# Mutations in a minibinder against a Clostridium PadR family transcriptional regulator

Target, the PadR family regulator: MKGLLKKSINKNIASKDKILSNILETIREEESNEWIKNNLPILLLLLIKRSDNYGNGLVKEVNIIASKRLNNKEGSIYPTLHSLENKGFISSYWIKEGDVERKYYKVTRRGHAYLKEKEKIVEDIKSDRKLINREAFIWS

Starting minibinder, 83 residues: SMLDELEGAAKQLKPLAAEIDSEELAELAERLARALKKGRKRNIDDPANQPLVDQMEDMIGDVEAILKEREPEVRRAERRAAS

Predicted starting complex, target first:
Amino acid sequence: MKGLLKKSINKNIASKDKILSNILETIREEESNEWIKNNLPILLLLLIKRSDNYGNGLVKEVNIIASKRLNNKEGSIYPTLHSLENKGFISSYWIKEGDVERKYYKVTRRGHAYLKEKEKIVEDIKSDRKLINREAFIWS
Amino acid sequence: SMLDELEGAAKQLKPLAAEIDSEELAELAERLARALKKGRKRNIDDPANQPLVDQMEDMIGDVEAILKEREPEVRRAERRAAS
């Protein structure tokens, strides 16, 4: 079962014996959801601006940098990429690599302008102590 | 098996794409079918085939993003198919 499908199935498990665990999980869920809504789009734009990449490659990079912020929600990366593309901030193109096809993303002119508009969030990402390798991925 | 489950889901995507008029979903359905055909011919647990596994994971992620975005239309289509 693909990881996204497995996570969806596991979320439906009900247990009344885990009240405190459920409360703590709900708090973490809300904090991660808020960060994903407000920051993940900008982090993805920064990563793609640095180097065009494909979806699973971005999942791997975000997991290295921001696993504490995602809290096992790696599946949220694909909806965020889709939303960014629908808004015209990124575009995609296909490359054949051997006998597989990969869809790469690049930042558009509108995406670059959006990054300048969201300069405060960019600064917040740069200073976020829960992120790893901030200087290496953003400024190198 | 994982490939059996994915192939079953993939067969539902073309009719769904037609029902909700999504060319993006239709294209993904065809690409996923091609990737699954290759996966049937290989040992996907072999690290040499990680690029093919990555490709299928990307396509599945893209499909789920579309279904989430178009959820009301998808739910209506599923209700019509069930009646």
């Amino acid at each position: 079962m693909k990881g996204l499908l497995k996570k969806s199935i596991n979320k439906n498990i009900a247990s009344k014996d885990k009240i405190l665990s459920n409360i703590l999980e709900t708090i973490r869920e809300e904090e991660s959801n808020e960060w994903i809504k407000n920051n993940l789009p900008i982090l993805l734009l920064l990563l793609i601006k640095r180097s065009d990449n494909y979806g699973n490659g971005l999942v791997k990079e975000v997991n290295i940098i921001a696993s504490k912020r995602l809290n096992n929600k790696e599946g949220s990366i694909y909806p965020t990429l889709h939303s960014l593309e629908n808004k015209g901030f990124i575009s995609s193109y296909w490359i054949k690599e051997g006998d597989v096809e990969r869809k790469y993303y690049k930042v558009t002119r509108r995406g670059h302008a959006y990054l300048k508009e969201k300069e405060k969030i960019v600064e917040d990402i740069k200073s976020d102590r829960k992120l790893i390798n901030r200087e290496a991925f953003i400024w190198s | 098996s994982m490939l059996d489950e994915l192939e079953g889901a993939a067969k539902q995507l073309k009719p769904l794409a037609a029902e909700i008029d999504s060319e993006e979903l239709a294209e993904l359905a065809e690409r996923l079918a091609r990737a699954l055909k290759k996966g049937r011919k290989r040992n996907i647990d072999d690290p040499a085939n990680q690029p093919l596994v990555d490709q299928m994971e990307d396509m599945i992620g893209d499909v789920e993003a579309i279904l989430k975005e178009r959820e009301p239309e998808v739910r209506r289509a599923e209700r019509r198919a069930a009646s």

The target site comprised a helical region, including N56, K60, Y78, P79 and H82, and a strand-and-loop region running from W94 to Y105. The binder faced it mainly with helices 2 and 3. All structures and binding outcomes were computed, and none was tested by experiment. Each mutant was made from, and compared with, the best design so far, termed the incumbent.

## 1. R31→V

After R31→V, the predicted affinity for the target was much lower. R31, on binder helix 2, had rested against target W94 and formed a salt bridge with target E101. Valine has neither the reach nor the charge for this dual role, which may explain why the mutant could not be placed reliably on the target. R31 was retained.

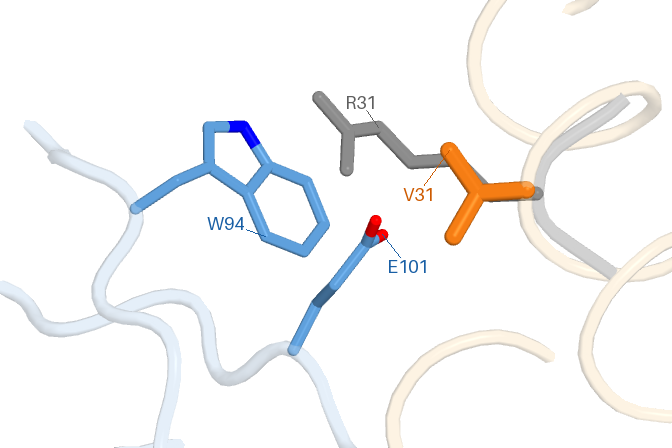
R31→V near target W94 and E101, with the old side chain in gray, the new one in orange and target residues in blue. Here and below, any dashes link polar atoms that lie close in one sampled model; the text goes by what most predictions agree on, which may be fewer bonds.

## 2. L52→Y

Compared with the incumbent, L52→Y was predicted to reduce affinity sharply. L52, on binder helix 3, had made a hydrophobic contact with target V100, whereas the mutant had no dependable binding mode. The larger ring and its polar hydroxyl may have fitted poorly there, and the mutation was discarded.

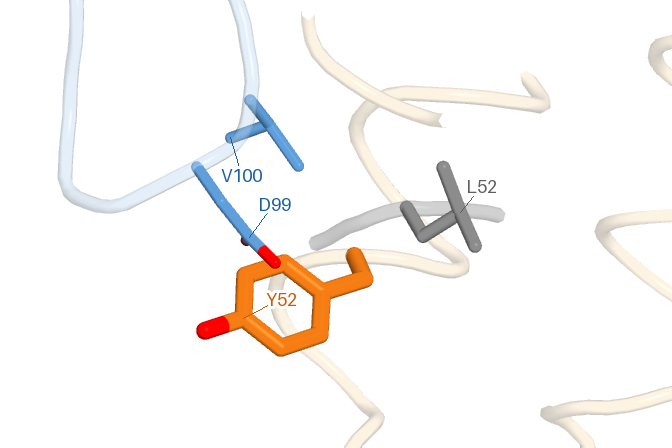
L52→Y superimposed on the earlier pose, with target D99 and V100.

## 3. I66→V

In short, I66→V was predicted to leave binding essentially unchanged. Both isoleucine and the smaller valine at this helix 3 position only grazed target H82, so the lost methyl group probably contributed little to the interface. The starting design remained the incumbent.

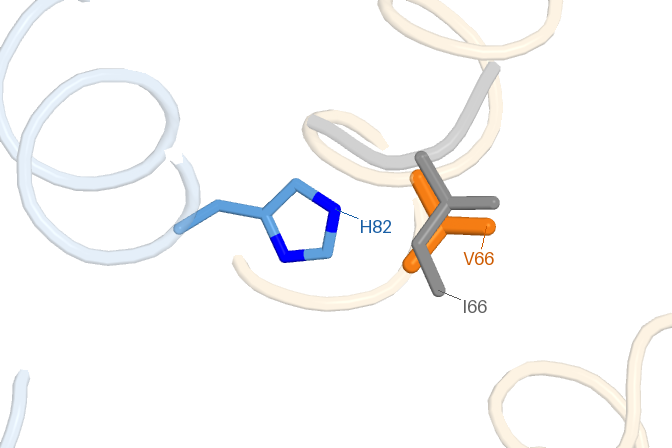
I66→V beside target H82.

## 4. A65→E

There was reason to expect that A65→E made binding much weaker. The alanine methyl on helix 3 had nestled against target Y78, P79 and H82. Glutamate presumably brought too much bulk, and a charge that is costly to bury, among these rings. No reliable complex emerged, and alanine was kept.

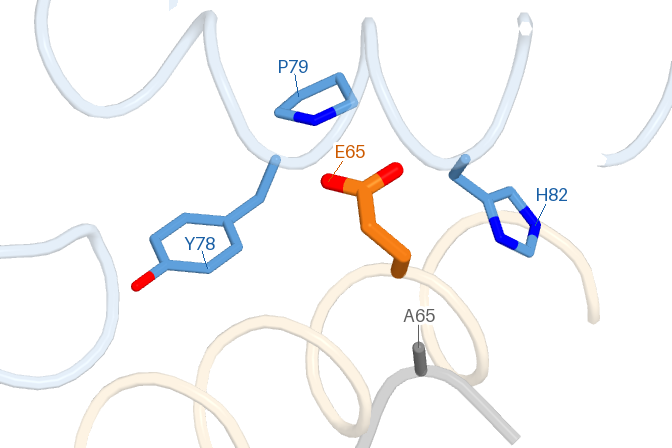
A65→E with target Y78, P79 and H82.

## 5. G61→V

G61→V was classified as affinity-neutral in the prediction. Glycine on helix 3 had scarcely reached target Y78, while valine packed against it. Elsewhere, binder E24 gained a salt bridge to target K103 but approached the like-charged E85, and binder E27 gained a hydrogen bond to target W94. Target H82, however, lost its packing with binder A65 and its hydrogen bond with binder E69. Gains and losses may have cancelled, and the mutation was not adopted.

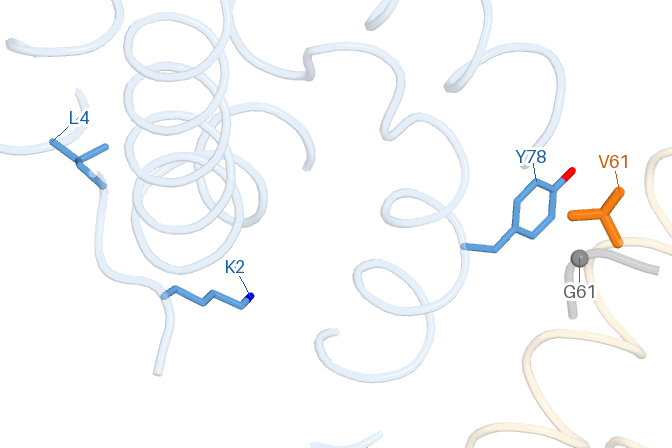
G61→V with target K2, L4 and Y78.

## 6. D58→Y

Modelled in complex with the target, the D58→Y mutant appeared to be a far weaker binder. D58, on binder helix 3, had hydrogen-bonded to target Y78 and the backbone of target N56. Tyrosine gave up those bonds, extended to target K103 and Y105, and hydrogen-bonded to the latter as the binder shifted. The wider contact apparently could not replace a well-placed carboxylate, so D58 stayed.

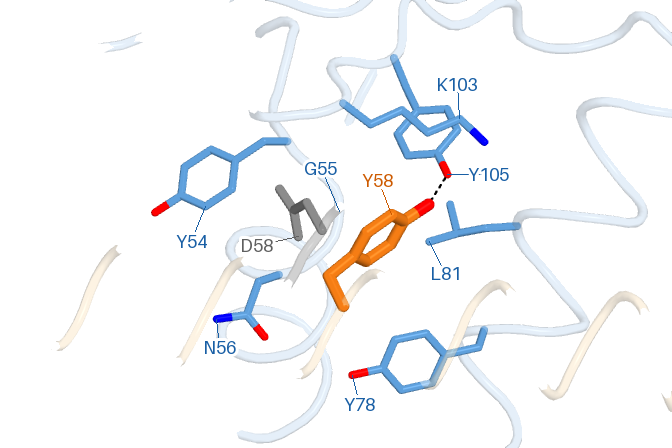
D58→Y among target residues including G55, N56, Y78, K103 and Y105.

## 7. D54→K

After D54→K, the computed affinity was much lower. The helix 3 aspartate had formed salt bridges with target K60 and R102 and a hydrogen bond with target N56. Lysine only brushed N56 and R102, and the hydrogen bond from binder E24 to target H82 also disappeared. A positive charge facing this basic patch probably turned attraction into repulsion. The mutation was rejected.

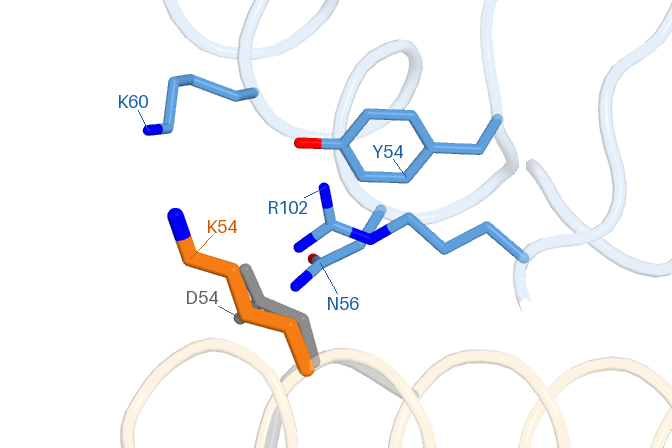
D54→K with target Y54, N56, K60 and R102.

## 8. D58→F

Relative to the incumbent, D58→F was predicted to reduce affinity. Phenylalanine added packing with target V59, K103 and Y105 but could not reproduce the aspartate's hydrogen bonds, and binder D54 lost its salt bridge to target R102. New packing of binder L28 on target W94 and binder I66 on target H82 may have made the penalty milder than with tyrosine. Both aromatic mutants suggested that polar bonds mattered more here than contact area, and D58 was again kept.

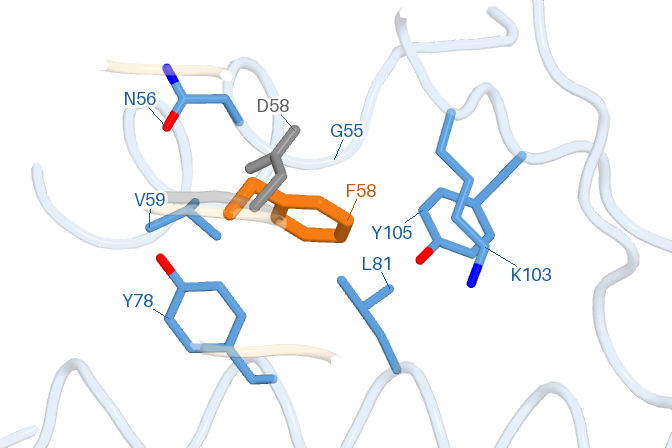
D58→F among target residues including N56, V59, Y78, K103 and Y105.

## 9. K38→R

In brief, K38→R was predicted to improve binding. Like lysine, arginine at this helix 2 position hydrogen-bonded to the backbone of target D99. The binder shifted, bringing its E5, Q12 and L16 against target I9, K16 and L20, respectively, while its R34 and Q55 lost contacts with target E101 and its P51 left target V100. Arginine's broader hydrogen-bonding group may suit the target loop, but the contacts did not clearly explain the gain. This mutant became the incumbent.

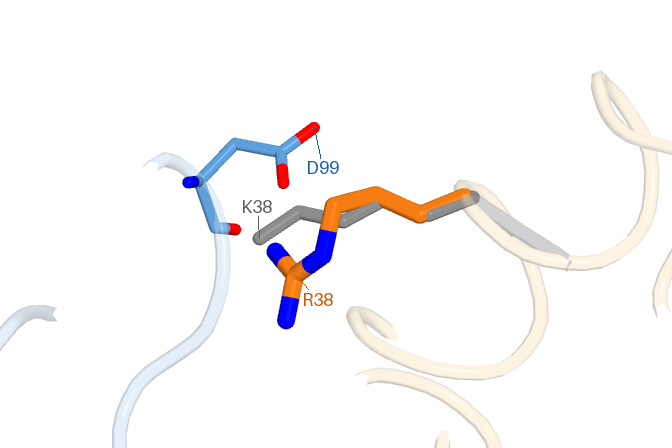
K38→R beside target D99, with the earlier binder superimposed on the new pose.

## 10. D62→M

D62→M was expected to make binding stronger. The helix 3 aspartate had formed a salt bridge with target K103, whereas methionine packed against both K103 and target Y78. A flexible nonpolar side chain plausibly suited the aromatic ring and the aliphatic stem of the lysine. The binder moved again and released target I9, K16 and L20. Its E24 took over the pairing with target K103, despite lying near target E85, and its E27 hydrogen-bonded to target W94. D62→M was carried forward alongside K38→R.

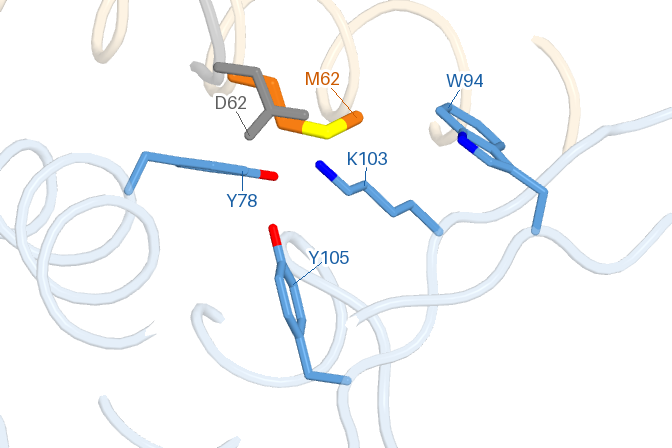
D62→M with target Y78, W94, K103 and Y105.

## 11. M59→Y

The prediction classed M59→Y as strongly affinity-reducing. In the incumbent, M59 on helix 3 lay against target W94. The mutant adopted a different binding mode, with the tyrosine on target N22, I23 and T26. This suggested that the original interface could not accommodate a rigid ring in place of the pliable methionine, which was retained.

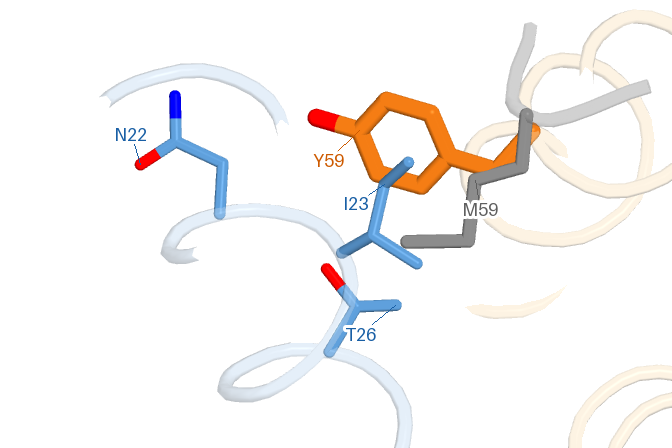
M59→Y with target N22, I23 and T26, the earlier binder superimposed on the new pose.

## 12. L52→Y

Modelled this time with R38 and M62 in the binder, L52→Y appeared to bind far more weakly than the incumbent. Leucine now only skimmed target V100, yet tyrosine again left the binder without a credible placement. The penalty therefore seemed to stem more from introducing tyrosine than from losing the leucine contact. L52 stayed.

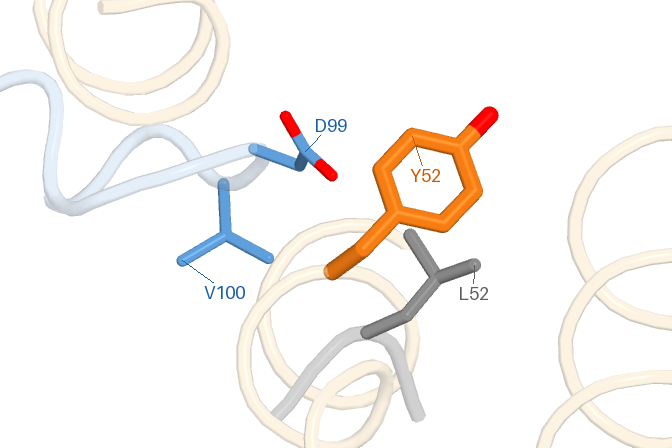
L52→Y overlaid on the incumbent's pose, near target D99 and V100.

## 13. Q55→L

After Q55→L, the predicted affinity fell steeply. Leucine preserved the packing of this helix 3 position against target V100 and E101, but the binder shifted. Its P51 and D58 gained contacts with target R102 and G55, respectively, while its E27 and L28 left target W94 and its R34 lost the salt bridge to target E101. The polar glutamine may have helped to position helix 2 against the target strands, and it was kept.

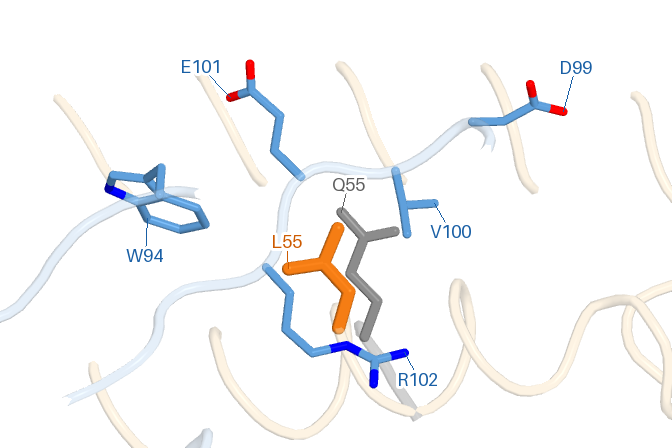
Q55→L with target W94, D99, V100, E101 and R102.

## 14. K68→Q

Compared with the incumbent, K68→Q was predicted to preserve affinity. Both side chains reached from helix 3 to lie against target P79, suggesting that this contact depended on their methylene groups and did not require a charge. The incumbent was unchanged.

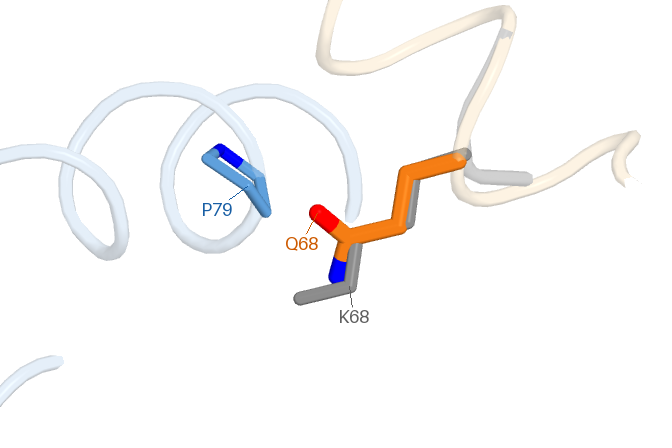
K68→Q beside target P79.

## 15. A65→V

Put briefly, the prediction for A65→V was worse binding. Valine still contacted target Y78, P79 and H82, and binder D58 gained packing on target G55. However, binder E24 moved away from target E85 and lost its salt bridge to K103, and binder D54 lost a hydrogen bond to target Y54. Together with the glutamate mutant, this implied that extra bulk at position 65 was unfavorable even without charge. Alanine was retained.

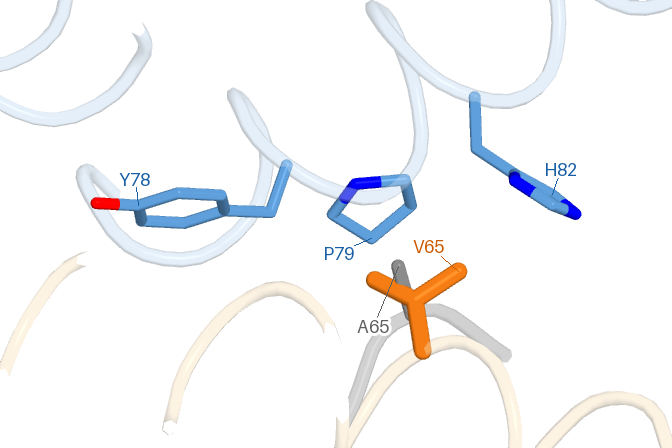
A65→V with target Y78, P79 and H82.

## 16. R42→Y

There was reason to expect that R42→Y made binding neither stronger nor weaker. R42, in a binder loop, had packed against target D99 and formed a salt bridge with it. Tyrosine hardly reached D99, the binder shifted, and its E24 lost the salt bridge to target K103. The contacts did not explain why these losses were tolerated, although exposed salt bridges often contribute little. The mutation was not carried forward.

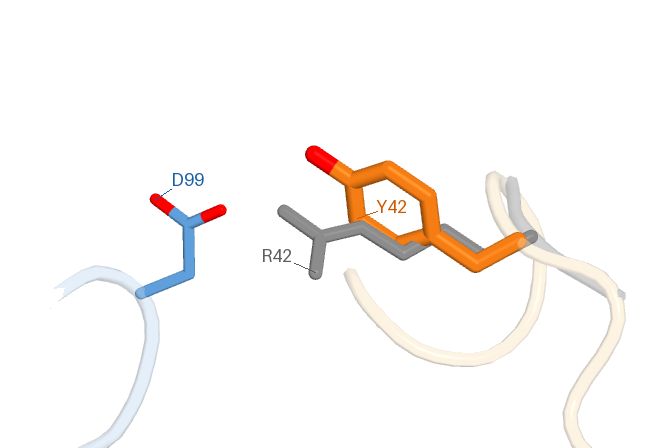
R42→Y beside target D99, with the earlier binder superimposed on the new pose.

## Final design and target preferences

The best design carried K38→R and D62→M. Its interface was modelled with confidence, and it was predicted to bind far better than the starting design.

Final sequence: SMLDELEGAAKQLKPLAAEIDSEELAELAERLARALKRGRKRNIDDPANQPLVDQMEDMIGMVEAILKEREPEVRRAERRAAS

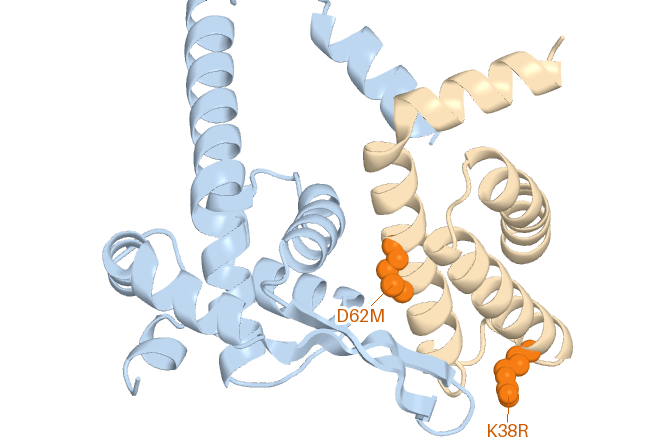
The final complex, with the target in pale blue, the binder in pale orange and binder side chains R38 and M62 as orange spheres.

The predictions favored a binder whose helix 3 combined acidic anchors with closely fitted packing. Binder D54 complemented target K60 and R102, and binder D58 hydrogen-bonded to target N56 and Y78. Flexible methionines were preferred at binder positions 59 and 62, against target W94 and Y78, respectively, along with a small alanine at 65, leucine at 52 and polar glutamine at 55. On helix 2, long basic side chains were favored, with R31 spanning target W94 and E101 and R38 reaching the backbone of target D99.

Binder positions 42, 61, 66 and 68 tolerated the substitutions tried. The predictions argued against aromatic replacements at 52, 58 and 59, charge reversal at 54, larger side chains at 65, and the aliphatic replacements valine at 31 and leucine at 55.